The target is a STAS/SEC14 domain-containing protein from Methanosarcinaceae.

Target sequence: MIEIMPGLPENVVAAVANGKITGEDYEKVLIPAIEDKIRTQGKIRMLYQLGPNFTGFTYNAMWDDAKVGIWHLTAFEKIAVVSDVDWIIDAVKVFKFAIPCPVKTFRNKEFAEAKAWISE

Starting binder sequence: SHEPYRVLLDMLDGAFDIAMARGVKKKREFADDFRDVLRSLEREVADDPELAREVRRRIESRIDELLNQ

The two are predicted to dock like this:
Amino acid sequence: MIEIMPGLPENVVAAVANGKITGEDYEKVLIPAIEDKIRTQGKIRMLYQLGPNFTGFTYNAMWDDAKVGIWHLTAFEKIAVVSDVDWIIDAVKVFKFAIPCPVKTFRNKEFAEAKAWISE
Amino acid sequence: SHEPYRVLLDMLDGAFDIAMARGVKKKREFADDFRDVLRSLEREVADDPELAREVRRRIESRIDELLNQ
């Protein structure tokens, strides 16, 4: 399940992923939120938290993320990823070489730092 | 089920191709980050030896390609 988090600046999409993430979560929640913000703000920032109860992605979710996320990458000014999952943190370190904006990783205990950084 | 990790491998290949096309300035750092993801993924799929070998083969092949250009 993906939920959009309130309380951040207008140009920030903040999302929390918990449990198993499906293609429906991306298609009905995350992608519309991203597209809405791009439409109203132009350039946006992303704060993506993979919560403590996160258990993985379905195949559909992984493919939907790859297809849509890549096509929107030029609209992102900054991306913060918050997770305690080591393979996610390590994967993001590789992905940032392909992403044209600053990308930083944070642990869940560093969520306040992630909010500060993405809001700068 | 380890199927999300197979998709992750395909995504890592795509990211490698994009990074190479953009020009990698810090090849050593990129290689070290790939080694980190290799170690993490091998741990995640340790109970599937065939997948663990595939993870190692694909990632080490990319590291070799990067460093031997």
């Amino acid at each position: 399940m993906i939920e959009i988090m309130p309380g951040l600046p207008e140009n920030v999409v903040a999302a929390v992923a918990n449990g198993k993430i499906t293609g429906e979560d991306y298609e009905k929640v995350l992608i519309p939120a991203i597209e809405d913000k791009i439409r109203t703000q132009g350039k946006i920032r992303m704060l993506y938290q993979l919560g403590p109860n996160f258990t993985g992605f379905t195949y559909n979710a992984m493919w939907d993320d790859a297809k849509v996320g890549i096509w929107h990458l030029t609209a992102f000014e900054k991306i913060a990823v918050v997770s305690d999952v080591d393979w996610i943190i390590d994967a993001v370190k590789v992905f940032k070489f392909a992403i044209p904006c600053p990308v930083k990783t944070f642990r869940n205990k560093e969520f306040a730092e992630a909010k500060a950084w993405i809001s700068e | 089920s380890h199927e999300p990790y197979r998709v992750l491998l395909d995504m890592l290949d795509g990211a490698f191709d994009i990074a190479m096309a953009r020009g990698v300035k810090k090849k050593r750092e990129f290689a070290d980050d790939f080694r980190d993801v290799l170690r993490s993924l091998e741990r995640e799929v340790a109970d599937d030896p065939e997948l663990a070998r595939e993870v190692r083969r694909r990632i080490e092949s990319r590291i070799d390609e990067l460093l031997n250009q």

All structures and outcomes described here were computed, by predicting each complex and assessing its interface, and none was measured.

The first trial gave the binder histidine in place of Val37 and arginine in place of Ser40. The pair was predicted to weaken binding greatly. On the binder's second helix, Val37 had rested against the target's Asp90 and Ala91, while Ser40 had touched Trp87 and hydrogen-bonded to Asp90. The variant could not be placed reliably on the target, perhaps because the larger polar side chains did not fit.

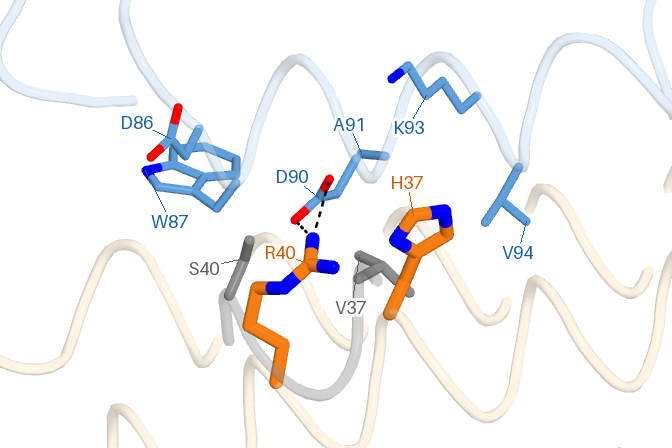
Histidine in place of Val37 and arginine in place of Ser40 near target Trp87, Asp90 and Ala91, with old side chains gray, new ones orange and target residues blue. Only one of the repeated predictions is pictured each time, with dashes for its possible hydrogen bonds; the text counts only contacts that most of the models share.

The second trial, again from the starting design, put tryptophan in place of Met11 and leucine in place of Val24. This variant was predicted to bind more tightly and became the best design so far. On the first helix, position 11 kept the target's Phe95 and exchanged Ala66 for Met62 and Asp65. In the binder's loop, leucine settled against target Phe97, which valine had only grazed. Either change could have buried more nonpolar surface.

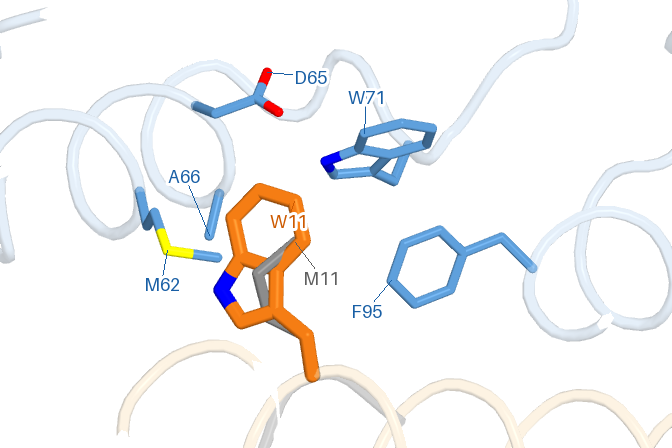
Tryptophan in place of Met11, with target Met62, Asp65, Ala66 and Phe95.

Next came lysine in place of Leu24 and proline in place of Asp36. By the model, the result was far less likely to bind, and it was set aside. Leu24 had covered target Phe97, and Asp36 had lain against the like-charged target Asp90. No dependable complex emerged. Lysine brings charge to a nonpolar contact and proline tends to disrupt helices, so both were plausible causes.

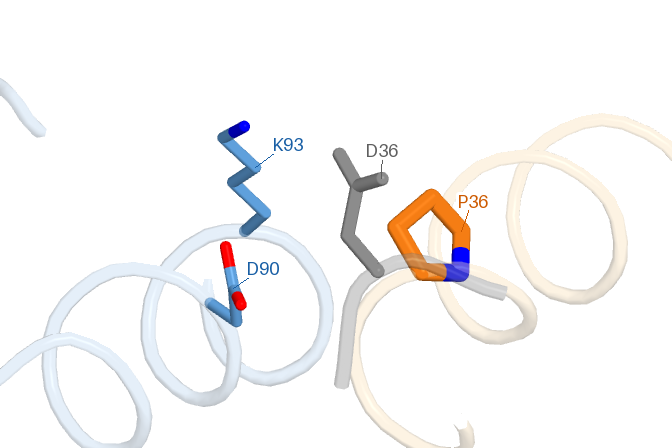
Proline in place of Asp36, near target Asp90 and Lys93.

The fourth trial restored methionine in place of Trp11 and put leucine in place of Val37. Together they were predicted to strengthen binding, so the best design so far now differed from the start by Leu24 and Leu37. Met11 met the target's Met62, Ala66 and Phe95. Leu37 retained target Asp90 and Ala91 and also reached Val94. The longer side chain probably filled this space better, although it was not tested alone.

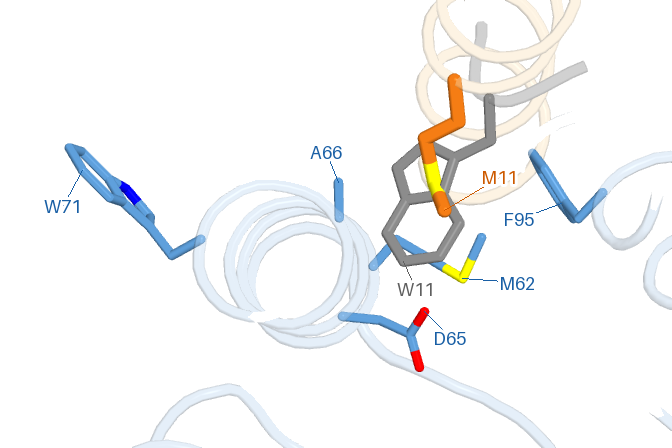
Methionine in place of Trp11, with target Met62, Asp65, Ala66 and Phe95.

Tryptophan in place of Tyr5, with proline in place of Asp36, was expected to hurt binding and was not kept. Either aromatic ring at position 5 lay against target Trp87. Proline removed a negative charge near target Asp90 but hardly touched that residue. Any relief of repulsion may have been outweighed by the cost of a proline within the helix.

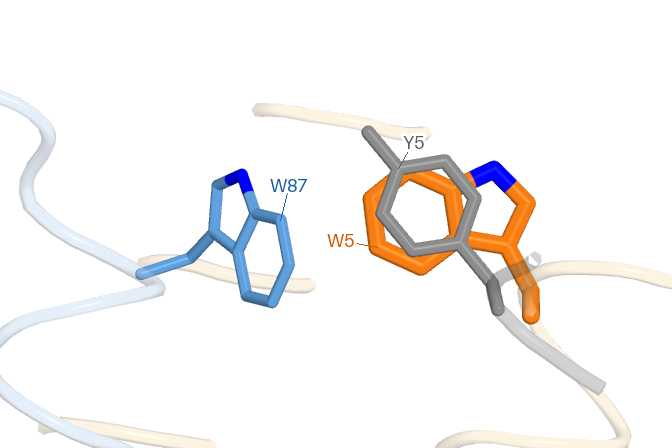
Tryptophan in place of Tyr5, beside target Trp87.

The sixth trial placed histidine in place of Leu41. Predicted binding was much weaker, and leucine stayed. Leu41 had leaned on the target's Trp87, whereas the histidine variant found no reliable position on the target. A polar ring was presumably a poor substitute for a hydrocarbon side chain against the indole.

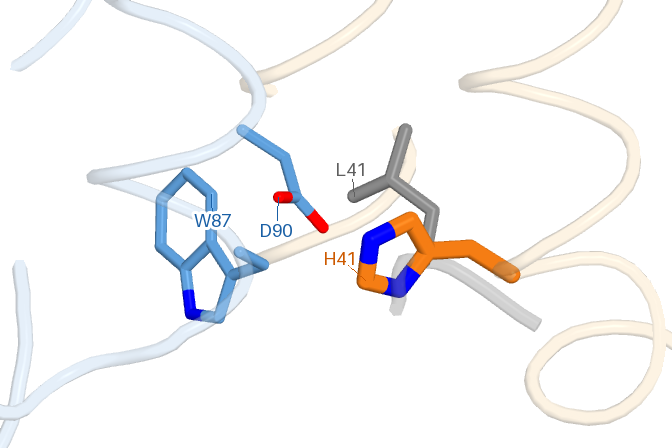
Histidine in place of Leu41, near target Trp87 and Asp90.

With arginine in place of Glu44, the design was predicted to bind more weakly, and the change was dropped. Position 44 still touched target Trp87, but the neighboring binder residue Arg43 lost its salt bridge to target Asp86. A new positive charge next to Arg43 may have pushed it out of position.

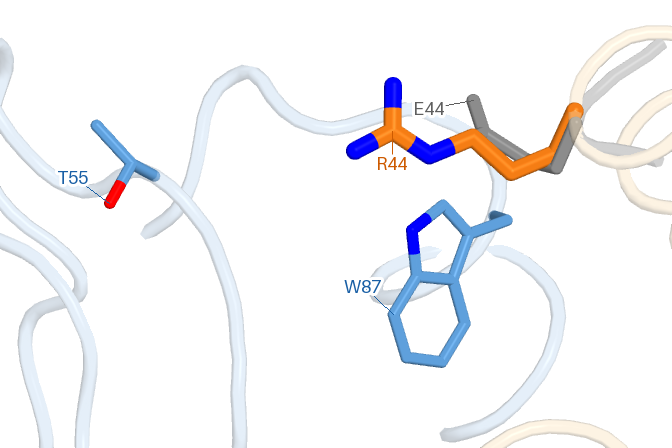
Arginine in place of Glu44, with target Thr55 and Trp87.

The eighth trial combined alanine in place of Phe34 with phenylalanine in place of Leu37. The model made this variant less likely to bind, so neither was kept. Phe37 had the same target partners as leucine, but Ala34 scarcely reached target Val94. The binder's Ala19, Leu24 and Glu29 also came away from target Phe97, while its Pro4 met target Met62. Moving the bulk along the helix seems to have shifted the binder.

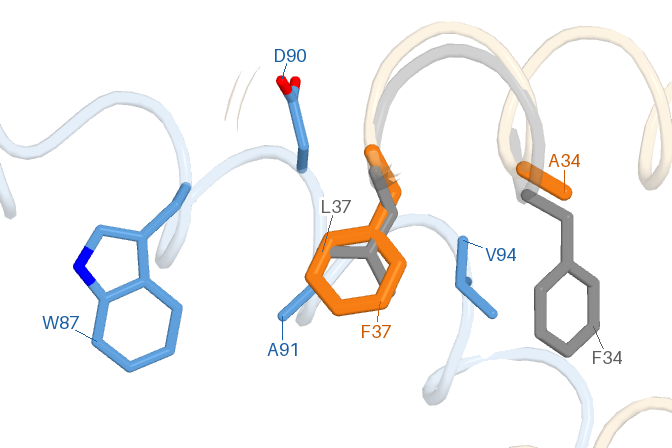
Alanine in place of Phe34 and phenylalanine in place of Leu37, near target Asp90, Ala91 and Val94.

Isoleucine in place of Arg22 and arginine in place of Lys26 followed. They were predicted to weaken binding and were discarded. Arg22 had hydrogen-bonded to the backbone of target Phe97 and touched Pro100. Isoleucine lay against Phe97, but its side chain cannot form that bond, and position 26 lost its faint contact with the same residue. The binder's Ala15 and Ile18 gained Phe97, apparently too little compensation, as its Leu12, Ile18 and Leu24 parted from target Val94, Ala98 and Phe97, respectively.

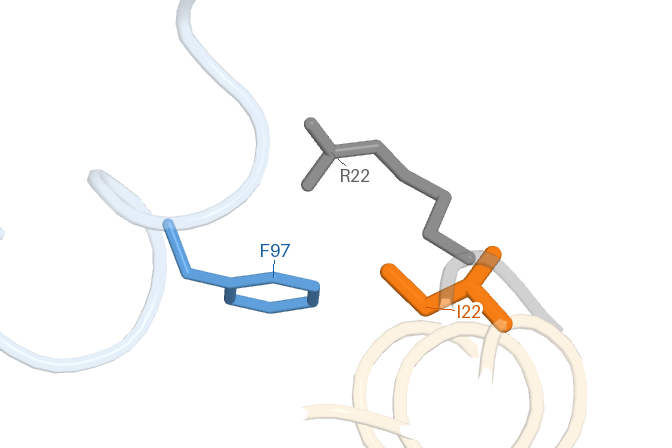
Isoleucine in place of Arg22 beside target Phe97, with the earlier binder superimposed on the new pose.

The tenth trial used tyrosine in place of both Arg22 and Leu24. This was expected to hurt, and the best design so far stood. Tyr22 preserved the hydrogen bond to the backbone of target Phe97 and rested on that residue instead of Pro100. However, Tyr24 made no lasting target contact, and binder Ala19 lost Phe97. Keeping the hydrogen bond appeared insufficient when the surrounding packing loosened.

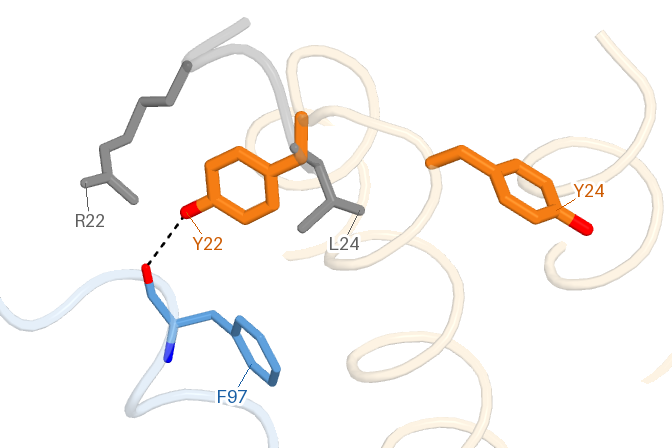
Tyrosine in place of Arg22 and Leu24 around target Phe97, with the earlier binder overlaid on the new pose.

Asparagine in place of Ser40 was predicted to weaken binding sharply, so serine remained. Like serine, asparagine touched the target's Asp86 and Trp87 and hydrogen-bonded to Asp90. The losses lay nearby, where binder Leu37 left target Val94 and binder Arg43 lost its salt bridge to Asp86. A modestly larger side chain may have wedged the helices apart while keeping its own contacts.

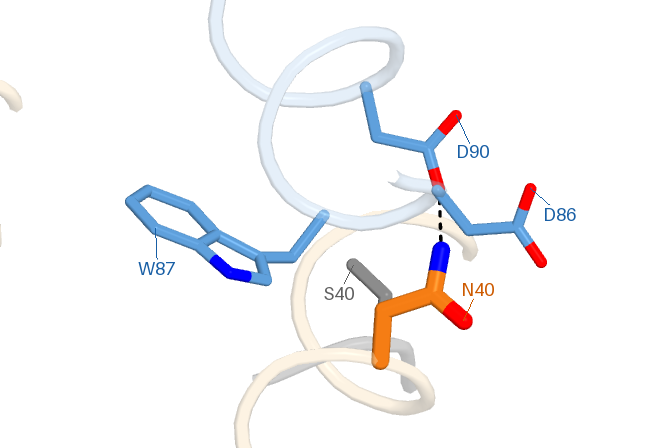
Asparagine in place of Ser40, with target Asp86, Trp87 and Asp90.

The twelfth trial, isoleucine in place of Asp10, left predicted binding about the same and was not carried forward. Aspartate had no consistent partner on the target, whereas isoleucine reached Trp63. The added nonpolar contact may have been too peripheral to matter.

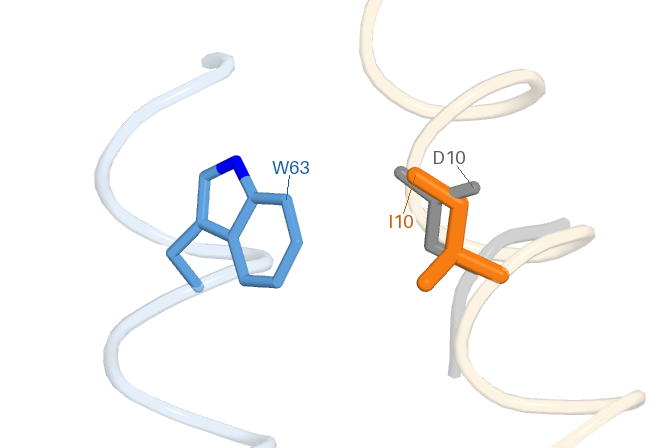
Isoleucine in place of Asp10, beside target Trp63.

Leucine in place of Val7 made little difference to predicted binding, and valine was retained. Both side chains sat against the target's Tyr59, Met62 and Trp63, suggesting that this nonpolar patch accepted either size.

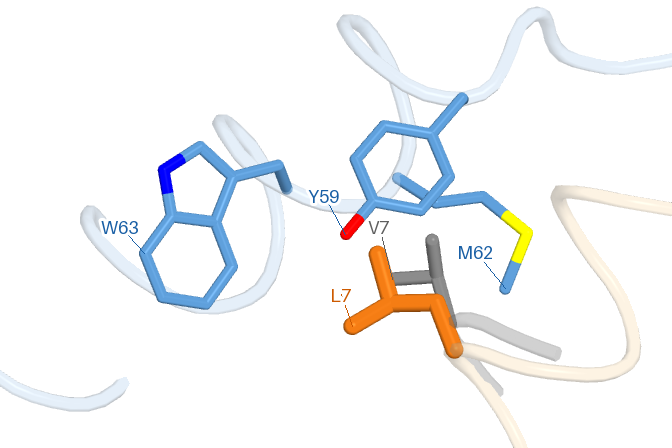
Leucine in place of Val7, among target Tyr59, Met62 and Trp63.

The fourteenth trial paired tyrosine in place of Leu37 with lysine in place of Arg43. The variant was much less likely to bind, by the model, and was abandoned. Leu37 had fitted against target Asp90, Ala91 and Val94, and Arg43 had paired with target Asp86. With no trustworthy new structure, the cause was uncertain. Tyrosine may have been too bulky and polar, or the shorter lysine may have bridged less well.

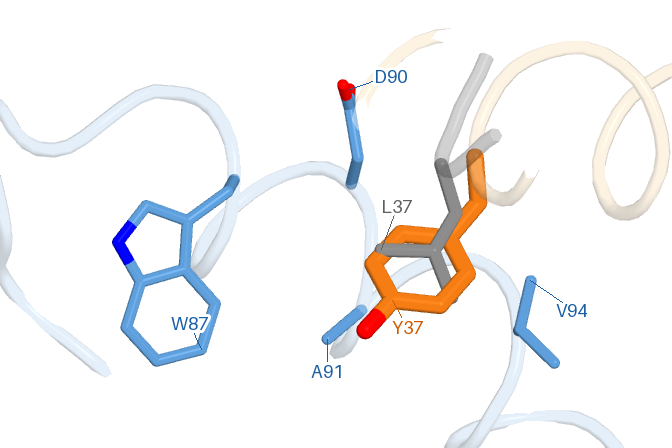
Tyrosine in place of Leu37, near target Trp87, Asp90, Ala91 and Val94.

Alanine in place of Asp33 was predicted to strengthen binding, and it joined Leu24 and Leu37 in the best design so far. Aspartate had lain against target Lys93, whereas alanine contacted Val94. The gain came even though binder Leu41 lost touch with target Trp87. Alanine favors helices and carries no charge to bury beside a nonpolar patch, and either property could explain the result.

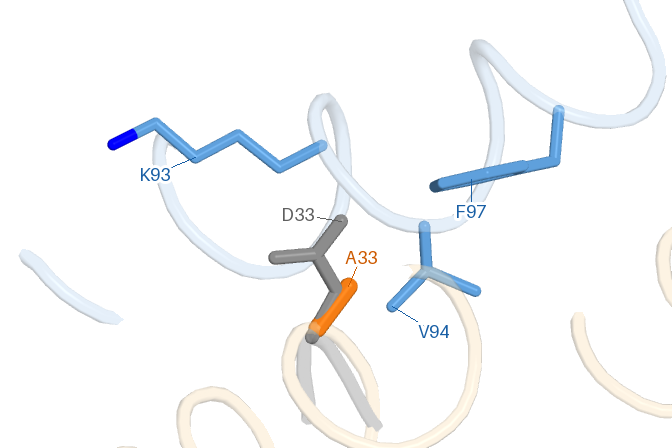
Alanine in place of Asp33, with target Lys93, Val94 and Phe97.

The sixteenth trial put valine in place of Ile18. Predicted binding was essentially unchanged, so isoleucine stayed. Both residues touched target Ala98, and isoleucine's extra carbon seemed to contribute little.

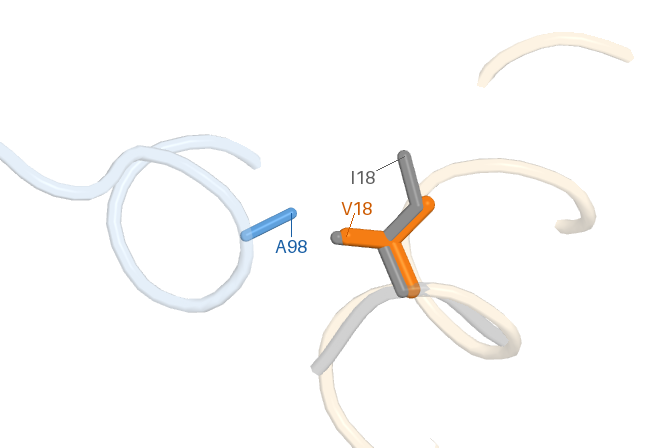
Valine in place of Ile18, beside target Ala98.

With phenylalanine in place of Glu29 and isoleucine in place of Ala33, the design was predicted to bind far more weakly, and both changes were dropped. Phe29 stayed on target Phe97, and Ile33 spread across Lys93, Val94 and Phe97. Elsewhere, binder Pro4 and Leu41 gained target Met62 and Trp87, respectively, and binder Arg22 hydrogen-bonded to the backbone of target Ala98. Yet binder Leu37 lost Val94. The added bulk may have spoiled the close fit of the second helix despite the new contacts.

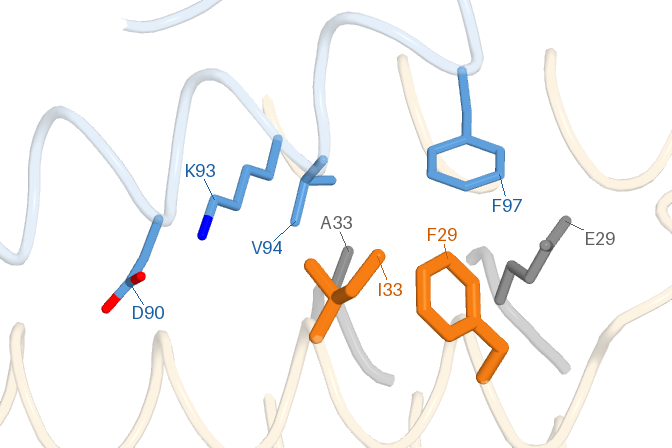
Phenylalanine in place of Glu29 and isoleucine in place of Ala33, near target Lys93, Val94 and Phe97.

The eighteenth trial introduced tryptophan in place of Leu8. It was expected to hurt binding and was not adopted. Tryptophan kept leucine's target partners, Met62, Trp87 and Phe95, and added Ala91, while binder Leu41 regained Trp87. However, binder Pro4 left target Thr58, and the salt bridge from binder Arg43 to target Asp86 broke. Accommodating the large ring probably altered how the binder sat.

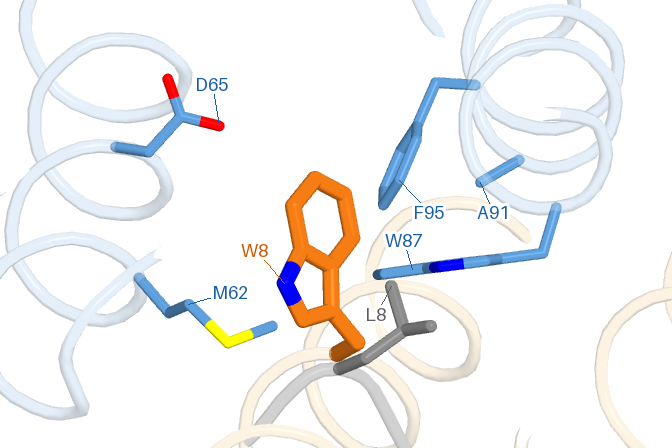
Tryptophan in place of Leu8, among target Met62, Trp87, Ala91 and Phe95.

Methionine in place of Glu3, together with histidine in place of Ser40, was predicted to weaken binding greatly, and neither was retained. Position 3 moved from target Tyr59 to Met62 and Trp87, while binder Tyr5 lost Trp87 and binder Pro4 gained Met62. His40 kept serine's contacts, including the hydrogen bond to target Asp90, but binder Arg43 again lost its salt bridge. The resemblance to asparagine suggested crowding at position 40, although Met3 may have contributed.

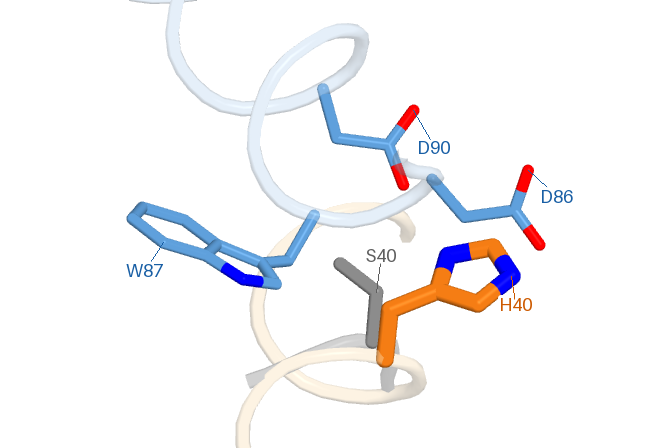
Histidine in place of Ser40, with target Asp86, Trp87 and Asp90.

The best design overall came from the fifteenth trial. It carried leucine in place of Val24, alanine in place of Asp33 and leucine in place of Val37. Its interface was modelled with confidence, and it was predicted to bind far more tightly than the starting design.

Final binder sequence: SHEPYRVLLDMLDGAFDIAMARGLKKKREFADAFRDLLRSLEREVADDPELAREVRRRIESRIDELLNQ

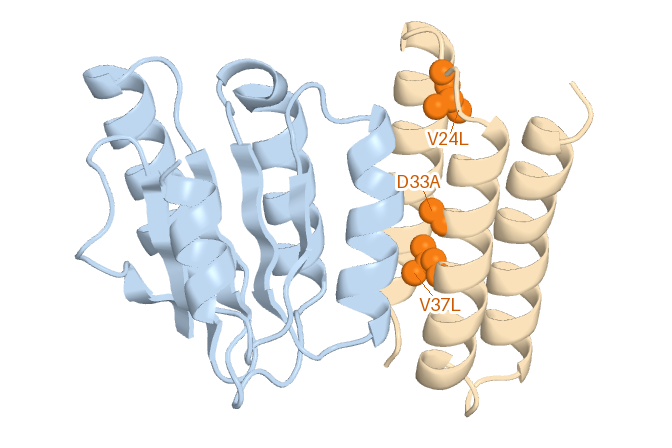
The final complex, with the target pale blue, the binder pale orange and the side chains that differ from the start as orange spheres.

Against this target, the predictions favored a closely fitted, largely nonpolar face. On the binder's first helix, medium-sized hydrophobic residues at 7, 8, 11 and 12 covered the target surface around Met62 and Phe95. Leu24 in the loop and Phe30, Phe34 and Leu37 on the second helix gathered around target Val94 and Phe97. Position 33 did best as a small, uncharged alanine, and position 41 favored leucine over histidine.

Among polar residues, the predictions favored a small serine at binder position 40, hydrogen-bonded to target Asp90, and Arg43 paired with target Asp86, with binder Glu44 and Arg22 left in place. Modest changes at binder positions 7 and 18, and isoleucine at 10, were tolerated without predicted benefit. The changes to avoid were larger residues at 40, tryptophan at 8 and arginine at 44. Proline at 36, aromatic rings at 37, lysine or tyrosine at 24 and added bulk at 29 and 33 also looked unfavorable, though each was tested only alongside another change.